# Minibinder design against a Thermoleophilia FAS1-like dehydratase domain

This site asks one small protein to handle several kinds of chemistry at once. A strand edge presents backbone groups that can take hydrogen bonds, the neighbouring helices expose aromatic and aliphatic side chains, and charged residues lie around the rim. The target is a FAS1-like dehydratase domain-containing protein from Thermoleophilia, and the binder has 64 residues, forming a strand and three helices. All structures and binding outcomes here are computed predictions, not measurements.

Target sequence: MAASAPRPVHSRRNSLDGGETVEKSWPAVDYEVGREKIREFVEATQERHVIHLDRHAAQKAGFRDLVAPPMFCVVYTHRSLWPAIEDPEVGIDLSKMLHVGQDFRWSEPVCAGDVISTETGLADVQQGGKKSTYTFESRARNDRGDETVHATWTMMVVGG

Starting binder: MDFETVSVKLKFVNDFKDFMILGYDPSKLKEELPKARKFFLEPNKEVRKKYEKFIKEIIERAKK

Co-folded model of the target and the binder:
Amino acid sequence: MAASAPRPVHSRRNSLDGGETVEKSWPAVDYEVGREKIREFVEATQERHVIHLDRHAAQKAGFRDLVAPPMFCVVYTHRSLWPAIEDPEVGIDLSKMLHVGQDFRWSEPVCAGDVISTETGLADVQQGGKKSTYTFESRARNDRGDETVHATWTMMVVGG
Amino acid sequence: MDFETVSVKLKFVNDFKDFMILGYDPSKLKEELPKARKFFLEPNKEVRKKYEKFIKEIIERAKK
Repeated sequence: MAASAPRPVHSRRNSLDGGETVEKSWPAVDYEVGREKIREFVEATQERHVIHLDRHAAQKAGFRDLVAPPMFCVVYTHRSLWPAIEDPEVGIDLSKMLHVGQDFRWSEPVCAGDVISTETGLADVQQGGKKSTYTFESRARNDRGDETVHATWTMMVVGG
Repeated sequence: MDFETVSVKLKFVNDFKDFMILGYDPSKLKEELPKARKFFLEPNKEVRKKYEKFIKEIIERAKK
């Protein structure tokens, strides 16, 4: 039995140990941060610090341009997550899936004009008789290589 | 430079797409404002504190 090279970061599968293990990652997805999208997000969320609203105030504070609120990370990370939760090899029944947990670690601030690359992987699967829990991790980096967010997405599938 | 880790626990039993509405097109937010308010503004004073701490830290760092 040939063991595939399951250790190159986030291989697609497999394991021989007593059952099938899904270890998978999905390609990085780029997002260009738009000034107007930041403004729309701010109005929706009421995260109203002046550095999110007025690019001159942001520049005076030392930033290149309008600063995205830290929760804006949902805007630029979700495109990388979507293929993961829909992947048939992961096997989630989307009609029974609930979003039950979210963790963010915010690092480098994000400004209008940044290009953010986000990669998502399946970090853990805990299967039980009445529910299963899937943990995805996303890491986003700007075009200088600095991490902007590390996100953990926890999904529960009821009824197996 | 490391920031304090912010753990936002969104404990809800909801359709995942409600969480992602703001990621697609926030320009539709008049129609979705109750969901955005419920998700971002009401659920957790600790999230608001961590937002304020993060903003203070990045502004201080930018002064360097």

Each mutant is made from the best design so far and compared with it. Target residues are marked as such, and all others belong to the binder.

Mutant 1. T5P/D25N changes two loop residues: T5 rests on target R105, and D25 lies close to target E40. The binding outlook is likely positive, and both replacements are carried forward. P5 touches target R105 and S107, N25 has no steady contact, and K9 gains a salt bridge to target D103. Removing the repulsion between two acids may help, as may a stiffer loop, but the effects cannot be separated.

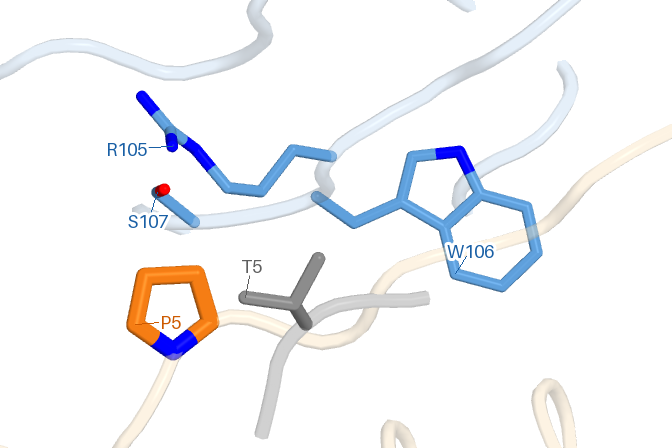
T5P beside target R105, W106 and S107, with the old binder laid onto the new pose; the old side chain is gray, the new one orange and the target blue. Dashes in these pictures mark polar contacts in a single prediction; the text goes by what most predictions agree on, which may be fewer bonds.

Mutant 2. V8I/F54V alters strand residue V8, which pairs with the backbone of target F104 and touches target W106, and F54 in helix 3, which lies against target P70, W106 and S107. The variant is predicted to perform far worse than the best design so far and is dropped. No reliable pose emerges, so its contacts are unknown. A larger strand residue and a lost ring could each disturb the packing around target W106.

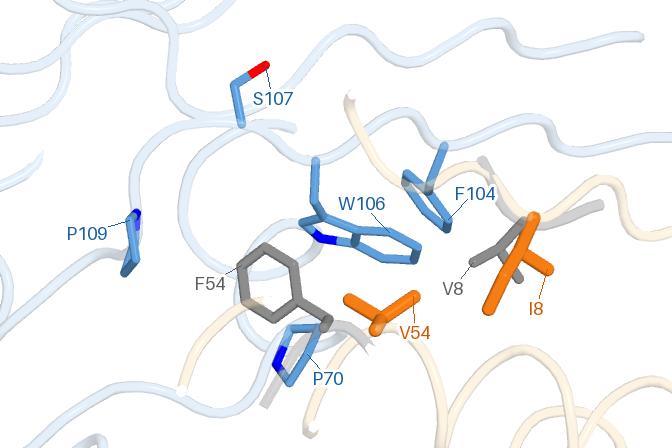
V8I/F54V with target P70, F104, W106, S107 and P109.

Mutant 3. E31K/P43L replaces residues in helices 2 and 3 that have no steady target contact. In the prediction, the pair seems to favor complex formation, and it is kept. Neither new residue makes steady contact either. Elsewhere, F16 reaches target W153 and F19 reaches target M71, while Y51 loses its hydrogen bond to target H52. The benefit is probably indirect, perhaps because removing a proline lets helix 3 settle differently.

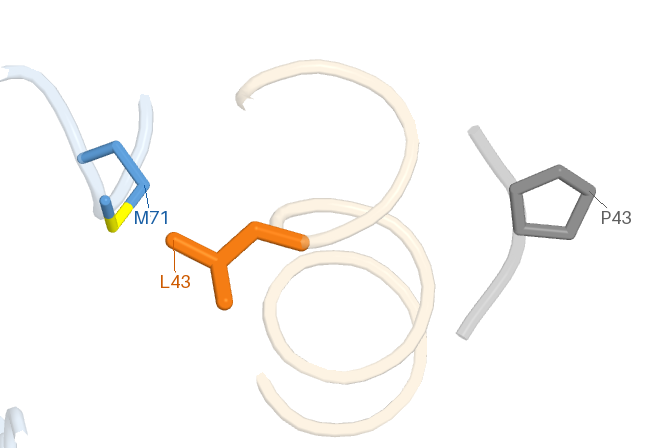
P43L near target M71, with the old binder laid onto the new pose.

Mutant 4. Y51R/I58T changes two residues of helix 3: Y51 sits on target P70 and W106, and I58 on target F63 and P109. The model says this greatly weakens the interface, so it is discarded. R51 retains only target P70, and T58 merely grazes target F63. Both replacements put polar groups against nonpolar surface, which probably accounts for the loss.

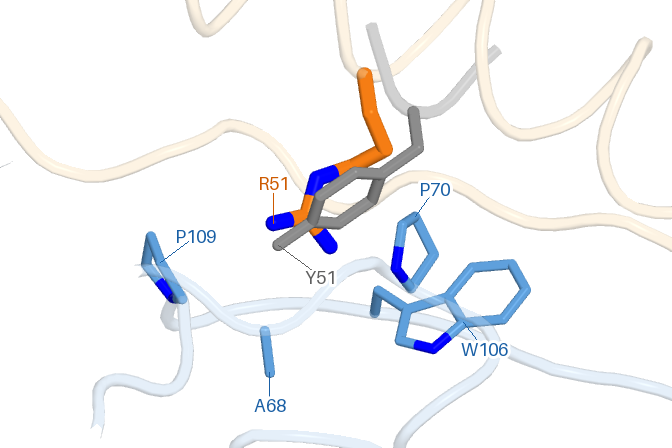
Y51R with target A68, P70, W106 and P109.

Mutant 5. F16Y/I58L adds a hydroxyl to F16 in helix 1, which lies among target L81, W82, I85, M97, H99, W153 and M155, and reshapes I58, on target F63 and P109. The binding outlook is likely positive, and this becomes the best design so far. Y16 touches a smaller patch, target W82, I85 and M97, while L58 keeps the same partners and F12 gains target G101. The contacts do not clearly explain the gain, though leucine generally suits a helix better than isoleucine.

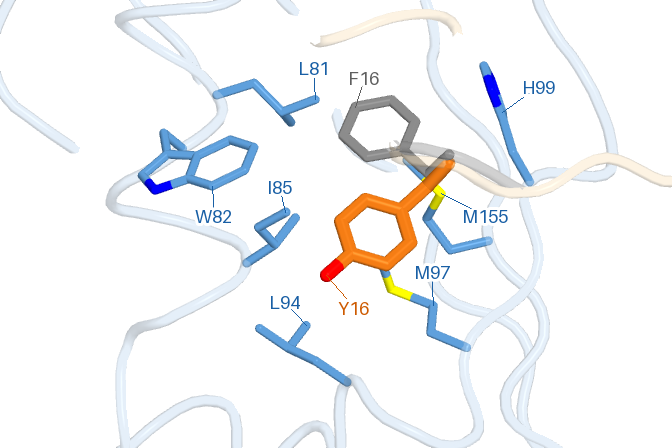
F16Y among target L81, W82, I85, L94, M97, H99 and M155.

Mutant 6. P5I/R61F replaces P5, on target R105, and R61 in helix 3, which forms a salt bridge with target E108. Predicted performance is far worse, and neither replacement is kept. I5 still touches target R105, but F61 finds no steady partner and S27 loses a backbone hydrogen bond to target E40. A looser loop, the missing charge pair or an unburied ring could be responsible.

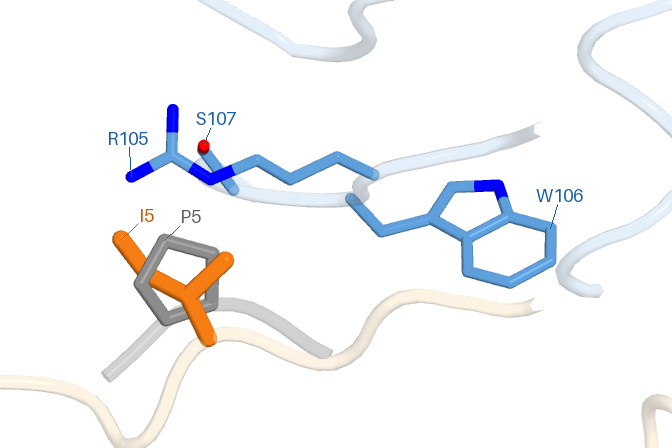
P5I beside target R105, W106 and S107.

Mutant 7. F19Y/R48K modifies F19 in helix 1, nestled against target V74, H99, Q102 and W153, and R48 in helix 3, which forms a salt bridge with target E47 but also lies near the target's own R48. The pair seems to strongly disfavor the modelled complex and is dropped. Y19 gains target M71 and a hydrogen bond to target Q102 but loses target W153. K48 touches target E47 without the salt bridge. The new hydrogen bond may not repay the cost of burying a hydroxyl, although the lysine could also be at fault.

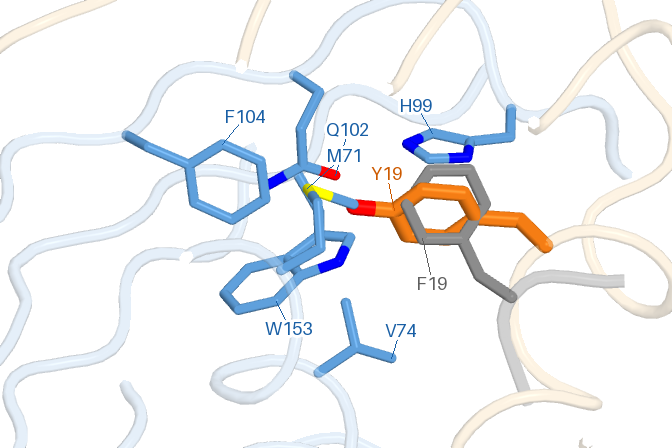
F19Y with target M71, V74, H99, Q102, F104 and W153.

Mutant 8. F12L/L58F removes a ring from loop residue F12, which lies along target H99 to Q102, and adds one at L58, on target F63 and P109. The model says the interface is much weaker, and the mutant is set aside. L12 keeps the backbone hydrogen bond to target V100 but no longer covers target G101 or Q102. F58 has the same partners as leucine, yet nearby helix 3 contacts disappear. Leucine may be too small for the first site and phenylalanine too bulky for the second.

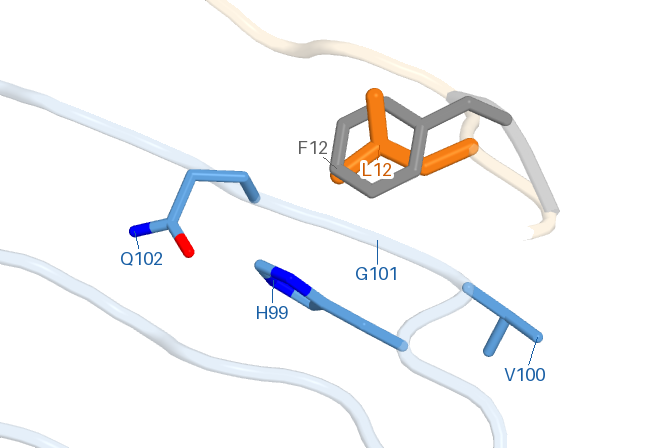
F12L along target H99, V100, G101 and Q102.

Mutant 9. R48A/K63E removes two positive charges from helix 3: R48, paired with target E47, and K63, which only brushes target A61. The binding outlook is likely strongly negative, so the best design so far stays. Neither new residue has a steady contact, and N44 also loses its hydrogen bond to target E47. Leaving that glutamate without these partners is a plausible cause, though K63E may contribute.

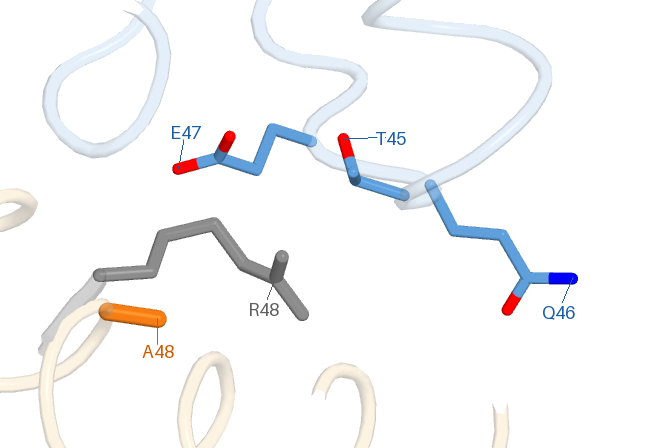
R48A near target T45, Q46 and E47.

Mutant 10. Y24V replaces a helix 1 residue whose contact at this stage is a backbone hydrogen bond to target K37. The variant is predicted to perform better and is carried forward. V24 keeps that bond and packs against target H78, suggesting that a compact side chain fits here better than the ring. S7 gains target R105. The salt bridge from R61 to target E108 disappears, so it seems dispensable.

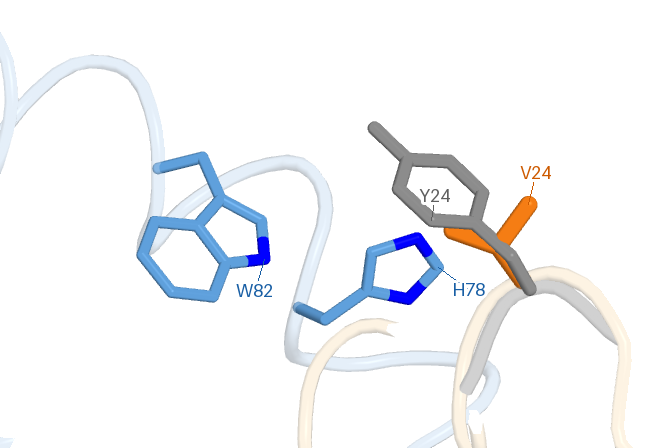
Y24V beside target H78 and W82.

Mutant 11. F3W/F54Y enlarges two rings: loop residue F3 rests on target S107 and E108, and F54 on target S107. In the prediction, this seems to disfavor complex formation, and it is not kept. W3 shifts to target P109, which Y54 only skims, and both leave target S107. The larger rings may compete for limited room on this target loop.

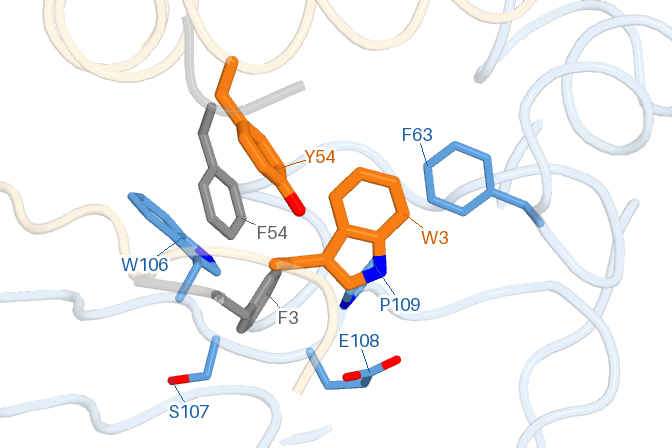
F3W/F54Y with target F63, W106, S107, E108 and P109.

Mutant 12. R48D reverses the charge of the arginine that lies near target R48 and pairs with target E47. The model says this weakens the interface, so the arginine stays. D48 now sits close to the like-charged target E47, and F40 loses target M71. As a single replacement, it suggests that complementing the glutamate matters more than avoiding the target's arginine.

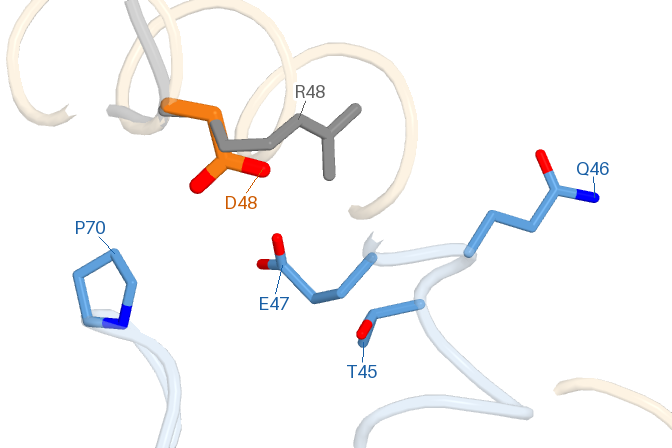
R48D with target T45, Q46, E47 and P70.

Mutant 13. G23A/L41I adds a methyl to G23 in helix 1, which lightly touches target V74, V75 and H78, and moves the branch of L41 in helix 3, on target T45 and Q46. The binding outlook is likely neutral, and the best design so far is retained. A23 packs against target V74 and H78, and I41 keeps leucine's partners. Gains elsewhere may be offset by F19 losing target M71 and Q102.

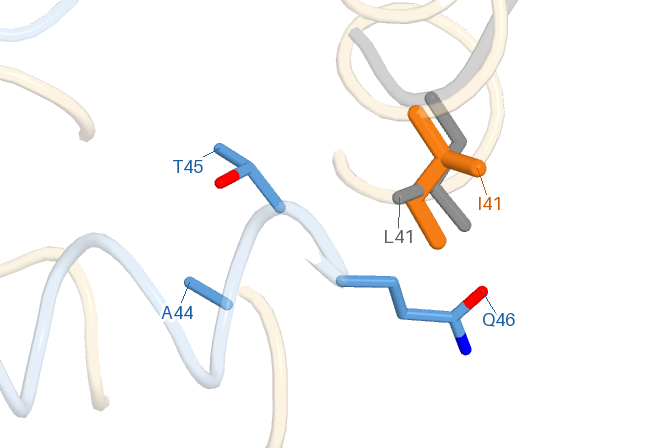
L41I beside target A44, T45 and Q46.

Mutant 14. M20E/G23A combines the same alanine, at the glycine near target V74, V75 and H78, with a replacement of M20, which rests on target W82 from helix 1. Predicted performance is worse, and the pair is dropped. E20 touches target H78 instead of W82, Y16 gains a hydrogen bond to that histidine, and A23 packs as in mutant 13. Since alanine is tolerated there, trading methionine's nonpolar contact for a charge is the likelier cause.

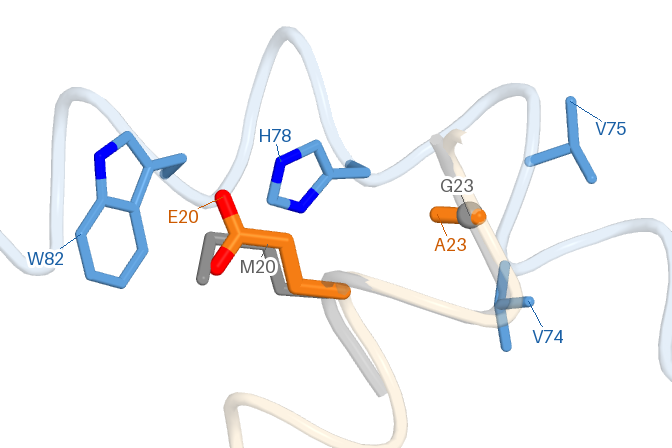
M20E/G23A with target V74, V75, H78 and W82.

Mutant 15. M20W/L41H puts rings in place of M20, on target W82, and L41, on target T45 and Q46. The pair seems to strongly disfavor the modelled complex and is discarded. W20 still meets target W82, but H41 leaves target T45 and hardly reaches target Q46, while F40 loses target M71. Position 41 may need an aliphatic side chain, although tryptophan's bulk could also hurt.

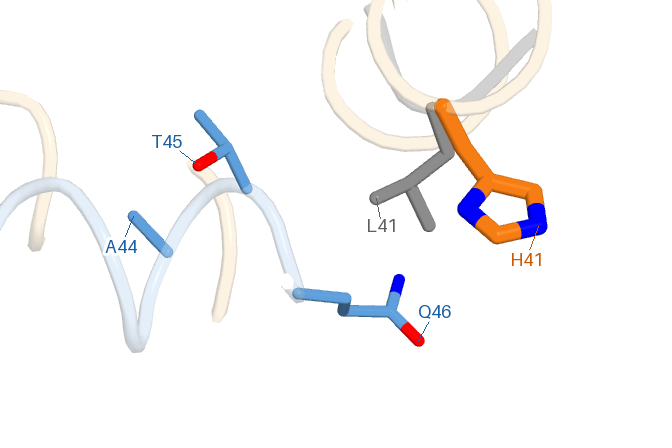
L41H beside target A44, T45 and Q46.

Mutant 16. F3S/P26Y replaces F3, on target S107 and E108, and P26 in helix 2, on target K37, E40 and F41. The model says the interface is greatly weakened, and neither replacement is kept. S3 makes no steady contact. Y26 adds target A44, but L22 loses target F41 and V74, and S27 loses its backbone hydrogen bond to target E40. The tyrosine may displace its neighbours, while serine gives up a useful ring.

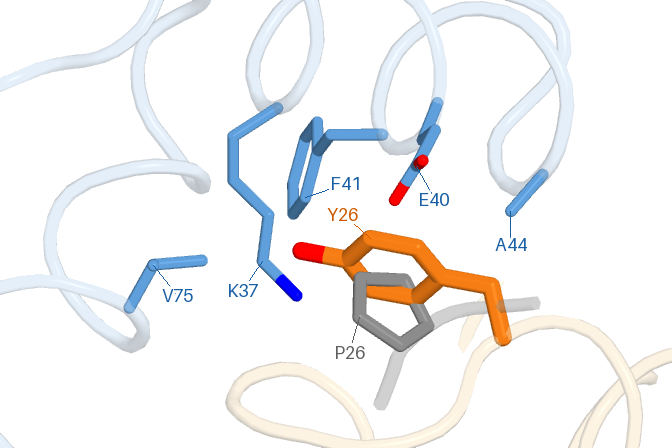
P26Y with target K37, E40, F41, A44 and V75.

Mutant 17. L10Y/L58M changes strand residue L10, which touches target Q102 and pairs with its backbone, and L58, on target F63 and P109. The binding outlook is likely strongly negative, so the mutant is dropped. Both new residues keep the same partners, so their contacts do not explain the result. Elsewhere, Y51 loses target W106 and R37 loses a hydrogen bond to the backbone of target E43, hinting at a shifted fit.

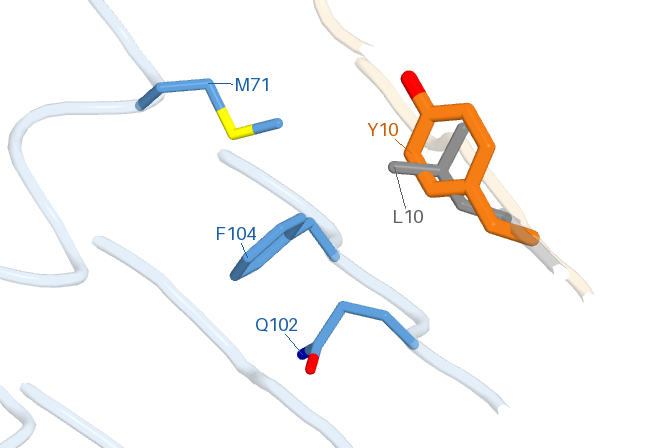
L10Y with target M71, Q102 and F104.

The best design overall is mutant 10, which carries T5P/F16Y/Y24V/D25N/E31K/P43L/I58L. It is predicted to bind far better than the starting binder, with a confidently modelled interface.

Final binder: MDFEPVSVKLKFVNDYKDFMILGVNPSKLKKELPKARKFFLELNKEVRKKYEKFIKELIERAKK

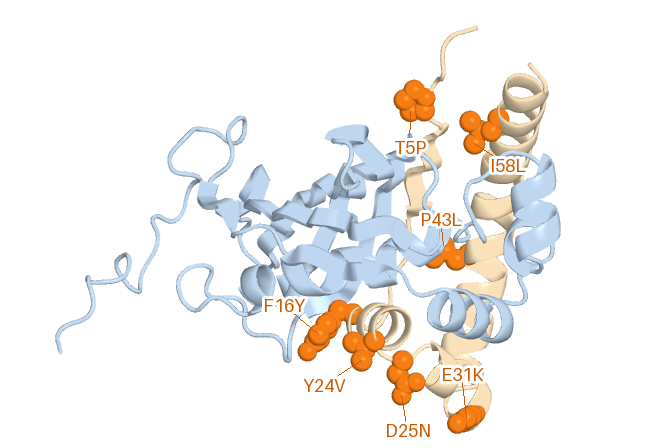
The final complex, with the target pale blue, the binder pale orange and the side chains that differ from the start as orange spheres.

The predictions favor a binder that pairs with the target's strand edge and covers the adjoining nonpolar patches with closely fitted side chains. V6, V8, L10, F12 and N14 make backbone hydrogen bonds to target W106, F104, Q102, V100 and H99, respectively. Helix 1 supplies aromatic rings, with Y16 on target W82 and M97 and F19 near target V74 and W153, supported by flexible, nonpolar M20 and compact V24. P26 rests on target F41. Helix 3 offers aliphatic L41 to target T45, aromatic Y51 to target P70 and W106, and L58 to target F63 and P109. At the rim, the favored design has arginine at 48 facing target E47, K9 facing target D103 and a neutral residue at 25.

The predictions argue against an acid near target E47, and probably near target E40, and against polar replacements at 20, 41, 51 and 58. They also caution against changing the phenylalanines at 3, 12, 19 and 54 or placing rings at 10, 26 and 58. Most of these preferences rest on paired replacements, and only Y24V and R48D are tested alone.